A leucine on the face of a helix, flanked by charged and polar side chains, marked the site on the ribosomal subunit interface protein from Vibrio against which a 70-residue minibinder was modelled. All structures and binding effects described here were computed, and none was measured.

Target sequence: MQITTHNLEITPETKRMIEEGYMSVHQFDLNILLLRCDVKFNQNFQDYEVKLKLFLDEQTFYVCDSDQDIETAIDNAFLSLQVKMMKYQDFLGVKRFLKLKFMQLCDVFNFNAGRNVKL

Starting binder sequence: METAREIVKRLVKKQKELFKKYDFSEADEDRFYFLFYLLGQAMEAGDREAALKYERMWKRVSKSALRKLQ

Computed backbone of the complex, before any changes:
């Protein structure tokens, strides 16, 4: 994994968050060649921009997320990346699958009485 | 000591209320649904530490998603 920064220094805690995100990407059982993580403070928008580029054998994934909070930008970027990876492994119905899994959690806890789950 | 199941139950209840009250962007919806997929896995494994980690992620992600609706 390569981490680059522009107009900021990341704390050891922030670095650990990025490392945890990188570890979570390995759960997809794909041959990961490299992850590049670019963290930038954008003075014009006063926010943090996190770009992730994931190199696999036959595919490259790219995400870019921003937030005024650096930890949130990191979380959003890695969640977005994992959604893309899941969609790559399953060509049909990922959004529907994830919604059904959430509905199943609601049902396990008896929260479905209202019928207002967004599907 | 709160179990993984109890942590997930609290968060599902909270997320259900957020979905009822707000219309989030497609990107934020995708992140929420995937995060609850991870929480579901932590619950099935009885993995309290993973559930706590995902709760911290949920707090950050939900705060950001709500701010975008302002």
């Amino acid at each position: 994994m390569q981490i680059t920064t522009h107009n900021l220094e990341i704390t050891p805690e922030t670095k650990r968050m990025i490392e945890e995100g990188y570890m979570s990407v390995h759960q997809f059982d794909l041959n990961i060649l490299l992850l590049r993580c670019d963290v930038k403070f954008n003075q014009n928008f006063q926010d943090y921009e996190v770009k992730l580029k994931l190199f696999l054998d036959e595919q490259t994934f790219y995400v870019c997320d921003s937030d005024q909070d650096i930890e949130t930008a990191i979380d959003n970027a890695f969640l977005s990346l994992q959604v893309k990876m899941m969609k790559y492994q399953d060509f049909l119905g990922v959004k529907r699958f994830l919604k059904l899994k959430f509905m199943q959690l609601c049902d396990v806890f008896n929260f479905n009485a209202g019928r207002n789950v967004k599907l | 000591m709160e179990t993984a199941r109890e942590i997930v139950k609290r968060l599902v209840k909270k997320q259900k209320e957020l979905f009822k009250k707000y219309d989030f962007s497609e990107a934020d919806e995708d992140r929420f649904y995937f995060l609850f997929y991870l929480l579901g896995q932590a619950m099935e494994a009885g993995d309290r530490e993973a559930a706590l980690k995902y709760e911290r992620m949920w707090k950050r992600v939900s705060k950001s998603a709500l701010r975008k609706l302002q």

The binder's second and third helices covered that leucine, Leu79, and formed salt bridges around it. Its first helix lay against a hydrophobic stretch near the target's C-terminus, including Phe102, Leu105, Phe109 and Phe111. Each candidate made one change to the baseline, the best binder up to that point.

The first candidate changed lysine 53 to arginine in the third helix, where the lysine grazed the target's Glu20. The predicted call was no real effect on binding. Arginine stayed just as marginal to Glu20, suggesting that one positive side chain served as well as the other.

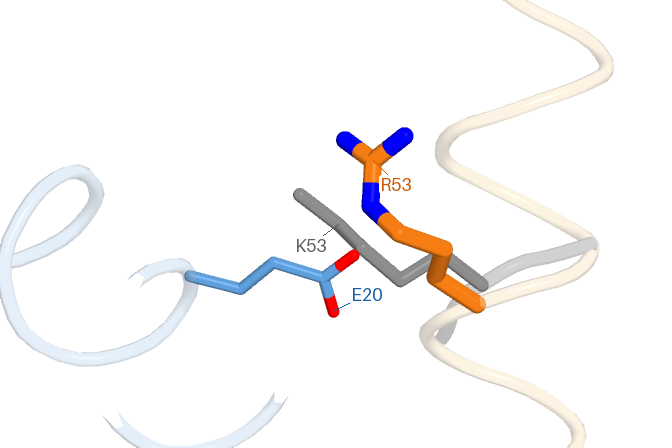
Lysine 53 to arginine near Glu20, with the old side chain in gray, the new one in orange and the target in blue. The close-ups each come from a single predicted structure, whose polar contacts are dashed; the discussion ignores those that don't recur across predictions.

Changing phenylalanine 24 to glutamate altered a loop residue with no lasting target contact. In the model, the change seemed to do nothing. Glutamate also stayed clear of the target, which probably explained why such different chemistry was tolerated.

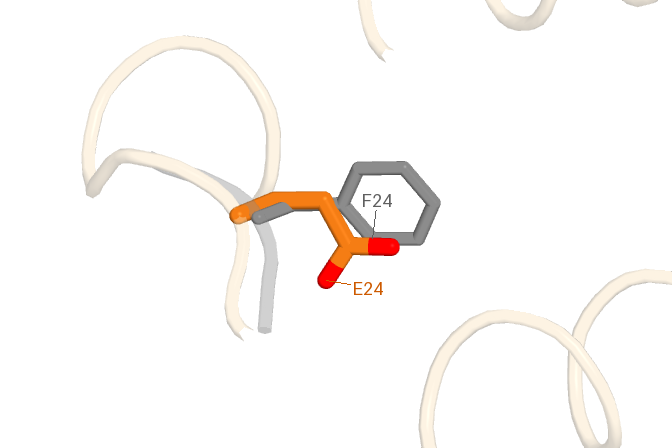
Phenylalanine 24 to glutamate, with no target residue near enough to draw.

In the binder's first helix, Phe19 rested against the target's Phe102. After the change of phenylalanine 19 to isoleucine, the binder was predicted to hold on about as tightly as the baseline. Isoleucine kept the contact, apparently filling the same hydrophobic role without a ring.

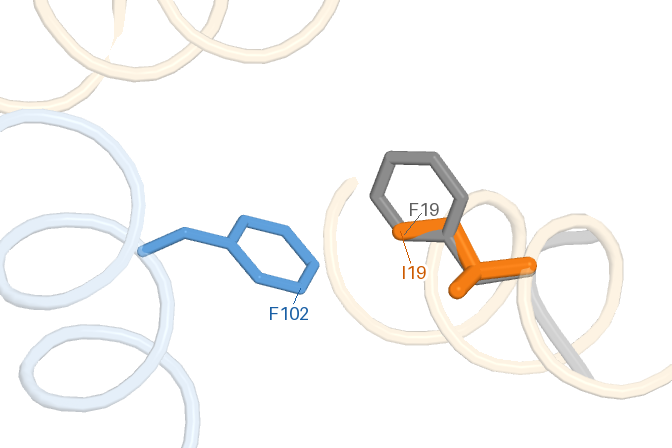
Phenylalanine 19 to isoleucine beside the target's Phe102.

Changing phenylalanine 19 to aspartate put a short, charged side chain in place of the same ring against Phe102. The model expected binding to rise sharply, and this candidate became the baseline. Asp19 made no steady contact, and the binder shifted: its Arg5 and Val8 left the target's Phe109, Val8 also left Leu105, and its Tyr33 reached the target's Phe97. A hydrophobic residue at position 19, whether phenylalanine or isoleucine, may have held the binder in a less favorable pose.

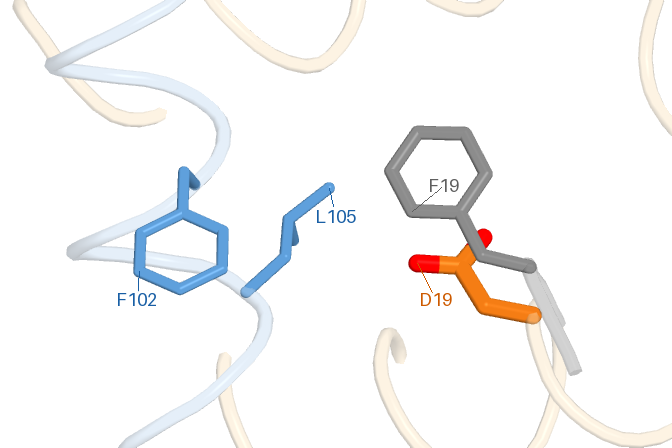
Phenylalanine 19 to aspartate, with the target's Phe102 and Leu105.

Glycine 40 to histidine added a side chain at a second-helix position that had no stable target contact. The prediction was greatly reduced binding. Histidine met the target's Leu105, while the binder's Arg5 and Val8 returned to Phe109 and its Tyr33 left Phe97. The added bulk probably did not fit the baseline's pose.

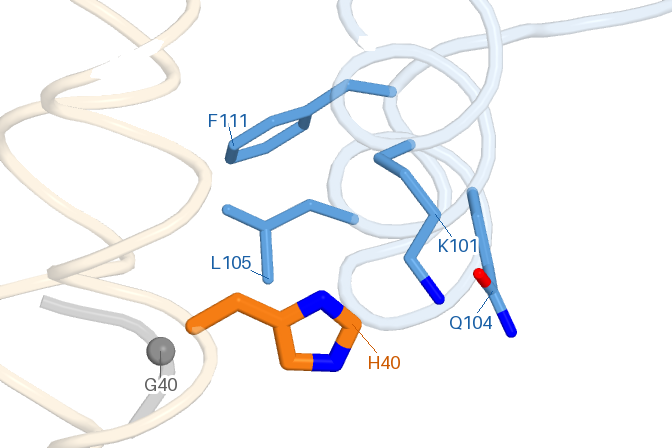
Glycine 40 to histidine among the target's Lys101, Gln104, Leu105 and Phe111.

Lysine 53 to arginine was tried on the Asp19 baseline, where the lysine still skimmed the target's Glu20. The change seemed to leave predicted binding as it was. Although the pose moved and the binder's Val12 met the target's Phe109, arginine itself gained no firmer contact.

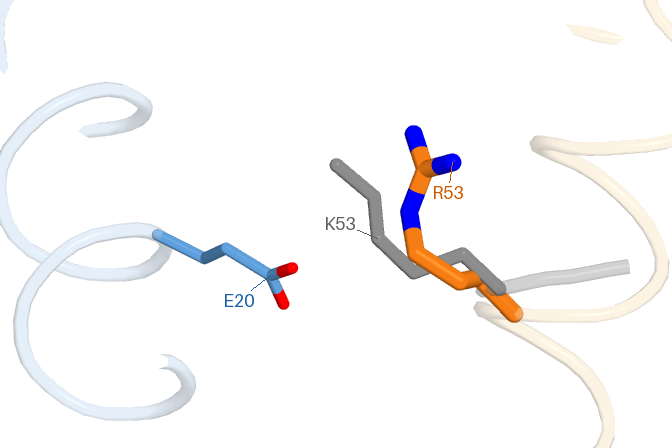
Lysine 53 to arginine beside the target's Glu20.

The binder's Glu29, in the second helix, now formed a salt bridge with the target's Lys101. With glutamate 29 changed to methionine, the computed hold was far looser than the baseline's. The binder could not be placed reliably, so its contacts were unknown, but losing the charge pair was a plausible cause.

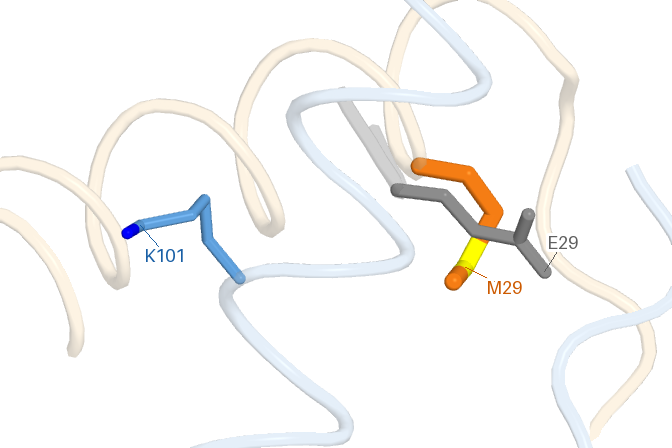
Glutamate 29 to methionine, with the target's Lys101.

Lysine 16 to glutamate reversed a first-helix charge that lay just within reach of the target's Asp107. The model expected binding to fall steeply. Glutamate lay against the target's Phe102, Cys106 and Phe111 and hydrogen-bonded to Asn112, and the binder's Arg5 and Val8 returned to Phe109. The new contacts apparently came at the price of a poorer pose.

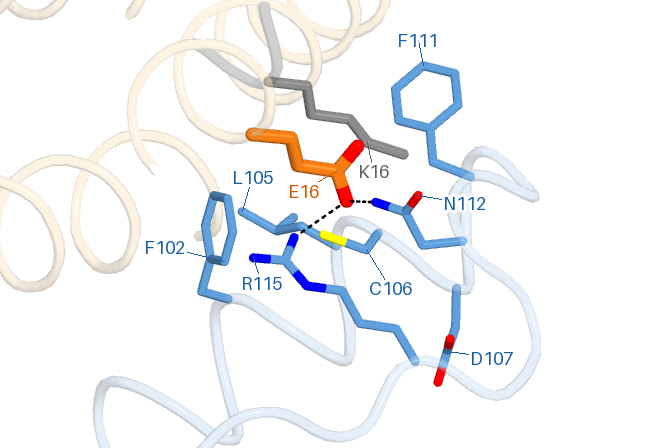
Lysine 16 to glutamate, with target residues including Phe102, Cys106, Asp107, Phe111 and Asn112.

Near the end of the third helix, lysine 68 to arginine replaced a residue that brushed the target's Asn76. The predicted call was much weaker binding. Arginine only grazed the target's Ser66 and Asn76, yet the binder moved, bringing its Arg5 onto Phe109. The local contacts did not explain so large a loss.

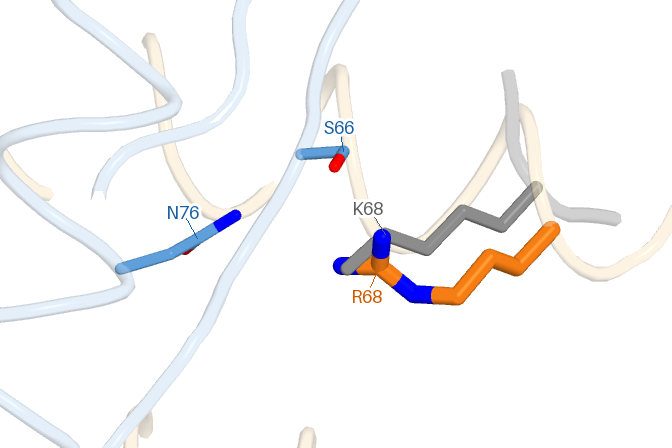
Lysine 68 to arginine near the target's Ser66 and Asn76.

Glutamate 44 to alanine removed a second-helix charge with no regular partner on the target. The change seemed to hurt badly in the model, which found no dependable pose. No lost contact accounted for this, although the glutamate may have mattered to the binder's own fold or charge balance.

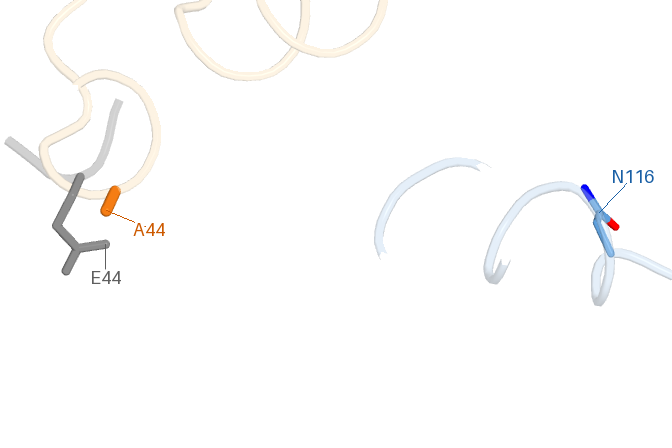
Glutamate 44 to alanine, with the target's Asn116.

The neighboring binder residue, Met43, leaned on the target's Phe111. After the change of methionine 43 to histidine, the binder was predicted to hold far more loosely than the baseline. Histidine met the target's Phe109 instead, as did the binder's Arg5 and Val8. A rigid, polar ring was probably a poor substitute for a flexible hydrophobic chain.

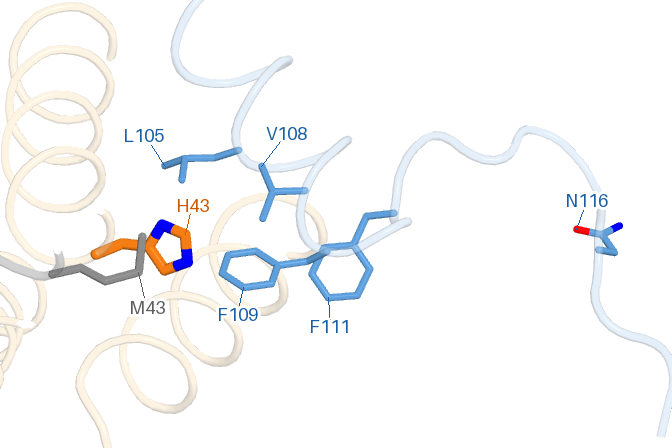
Methionine 43 to histidine, with target residues including Phe109 and Phe111.

Lysine 16 to alanine trimmed away the side chain that had brushed the target's Asp107. Binding was expected to drop sharply. Alanine lightly touched the target's Phe102, Asn112 and Gly114, and the first helix settled back on Phe109. Since glutamate had fared similarly, losing the lysine probably mattered more than what replaced it.

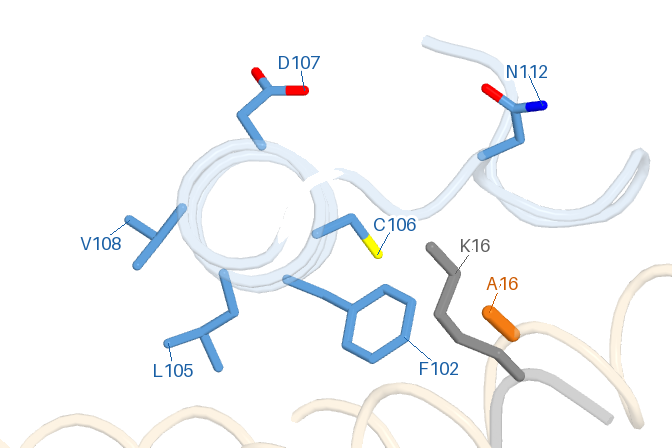
Lysine 16 to alanine, with target residues including Phe102, Asp107 and Asn112.

Phenylalanine 34 to methionine altered a second-helix residue nestled among the target's Phe28, Gln82, Val83 and Met86. The prediction was enhanced binding, and the change joined Asp19 in the baseline. Methionine kept all those neighbors and also reached Leu79, suggesting that a flexible chain followed this largely hydrophobic surface better than a flat ring.

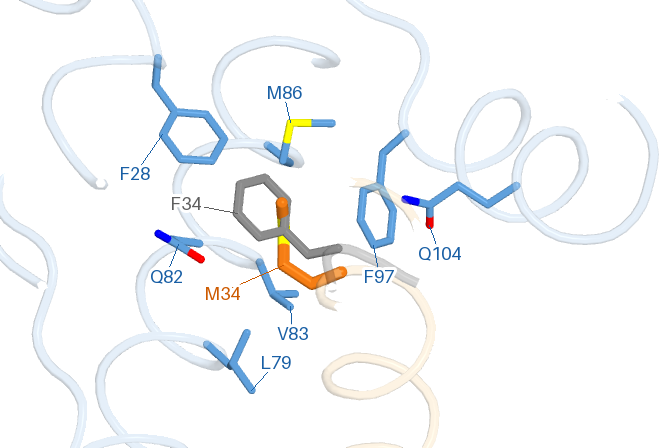
Phenylalanine 34 to methionine, with target residues including Phe28, Leu79, Gln82, Val83 and Met86.

Lysine 53 to arginine was then applied to the Met34 baseline, with the lysine again at the fringe of the target's Glu20. The change seemed to make no difference to modelled binding. The contact remained faint, as it had in both earlier settings.

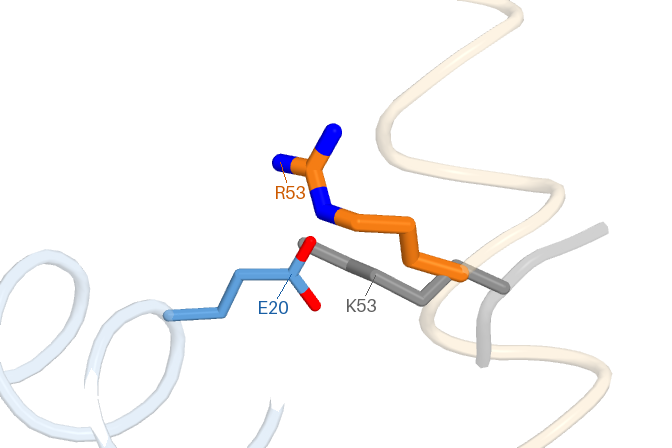
Lysine 53 to arginine, with the target's Glu20.

In the binder's third helix, Val61 lightly touched the target's Asp75, Asn76 and Leu79. With valine 61 changed to leucine, the predicted grip was looser than the baseline's. Leucine grazed only Asn76 and Leu79, and the binder's Tyr33 lost the target's Leu105. The longer side chain may have disturbed the fit without adding useful packing.

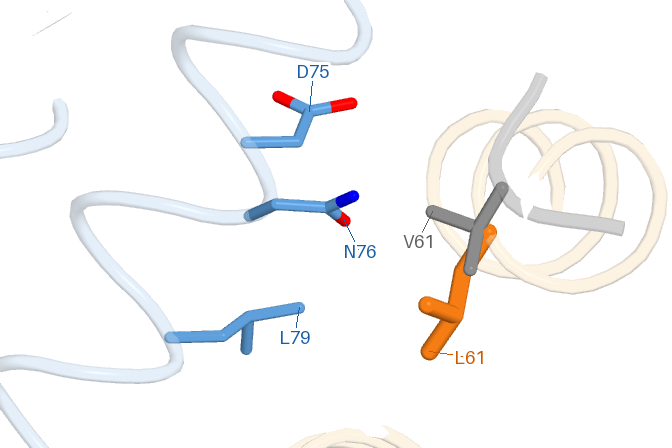
Valine 61 to leucine near the target's Asp75, Asn76 and Leu79.

Aspartate 30 to glutamate lengthened a second-helix residue that touched the target's Val83 and formed salt bridges with Lys87 and Lys101. The model expected a large fall in binding. Glutamate kept Val83 and Lys87 and touched Lys95, but lost the Lys101 bridge as the pose shifted. Pairing with both lysines apparently depended on length as well as charge.

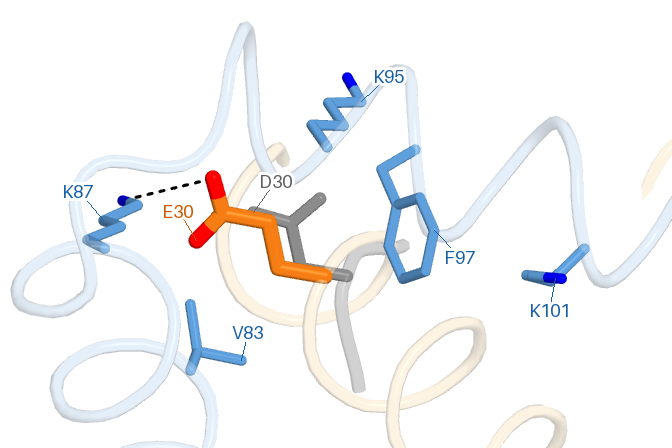
Aspartate 30 to glutamate, with target residues including Val83, Lys87, Lys95 and Lys101.

Phenylalanine 36 to leucine removed a second-helix ring that skimmed the target's Gln104 and Phe109. The predicted call was greatly reduced binding. Leucine settled against the target's Phe102, and the binder's Asp30 lost its bridge to Lys87. Despite its light contacts, the ring may have helped set the binder's orientation.

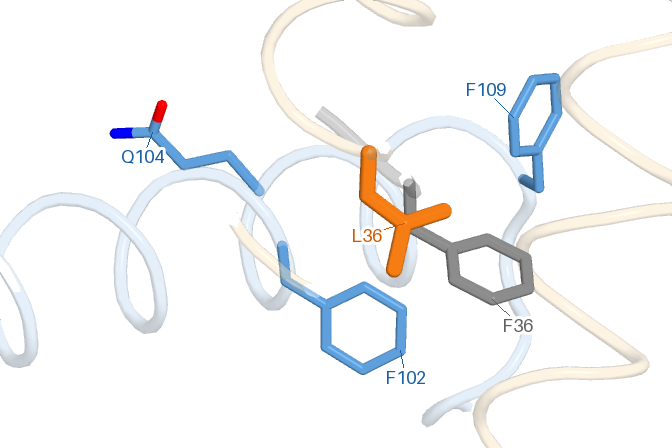
Phenylalanine 36 to leucine among the target's Phe102, Gln104 and Phe109.

Leucine 35 to tyrosine enlarged a second-helix residue lying against the target's Leu79. In the model, the change seemed to do considerable harm. Tyrosine still reached Leu79, but the binder's first helix moved onto Phe109 and its Tyr33 left Leu105. The ring was probably too bulky for the baseline's fit.

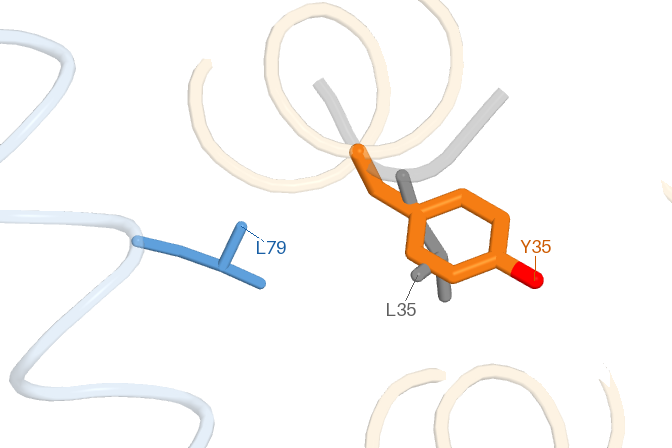
Leucine 35 to tyrosine beside the target's Leu79.

The binder's Lys9, in the first helix, made glancing contact with the target's Phe111. After the change of lysine 9 to tyrosine, the binder was predicted to hold about as tightly as the baseline, which was retained. Tyrosine rested on the target's Phe109 without shifting the pose, apparently adding little.

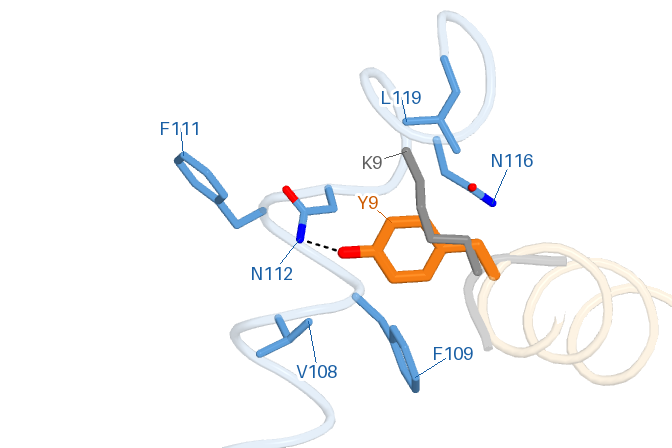
Lysine 9 to tyrosine, with target residues including Phe109 and Phe111.

The best design combined phenylalanine 19 to aspartate with phenylalanine 34 to methionine. Its interface was modelled with confidence, and it was predicted to bind far better than the starting design.

Final binder sequence: METAREIVKRLVKKQKELDKKYDFSEADEDRFYMLFYLLGQAMEAGDREAALKYERMWKRVSKSALRKLQ

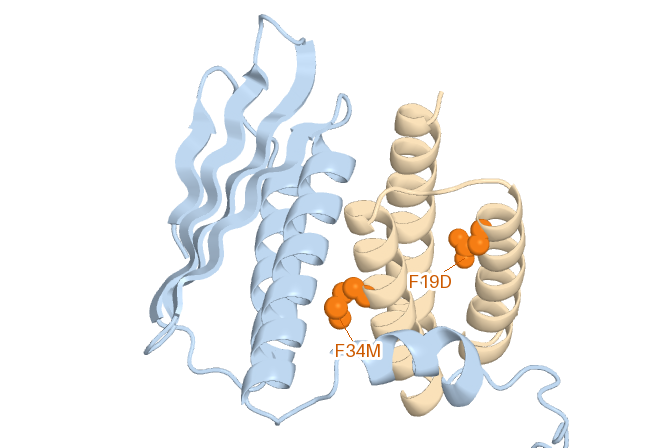
The final complex, with the target in pale blue, the binder in pale orange and the changed side chains, Asp19 and Met34, as orange spheres.

The predictions favored an interface carried by the binder's second and third helices. At its center, the aliphatic Met34, Leu35 and Met57 gathered on the target's Leu79, with Met34 extending to Phe28, Val83 and Met86. Alongside, the binder's aromatic Tyr33 lay on Lys101 and Leu105, and its Tyr37 on Met86 and Leu100. Complementary polar groups surrounded this core. The binder's short Asp30 bridged the target's Lys87 and Lys101, its Arg31, Arg60 and Arg67 paired with Asp65, Asp75 and Asp67 respectively, and its Ser64 hydrogen-bonded to Asp67.

The predictions also favored aspartate over a hydrophobic residue at binder position 19, and keeping Lys16, Glu29, Phe36, Met43, Glu44 and Lys68, while positions 9, 24 and 53 tolerated the changes tried. They disfavored a longer acid at position 30 and added bulk at 35, 40 or 61. Touching the target's Phe109 was not costly in itself, but every large predicted loss with a reliable pose brought the binder's Arg5 back onto it, marking that placement of the first helix as the one to avoid.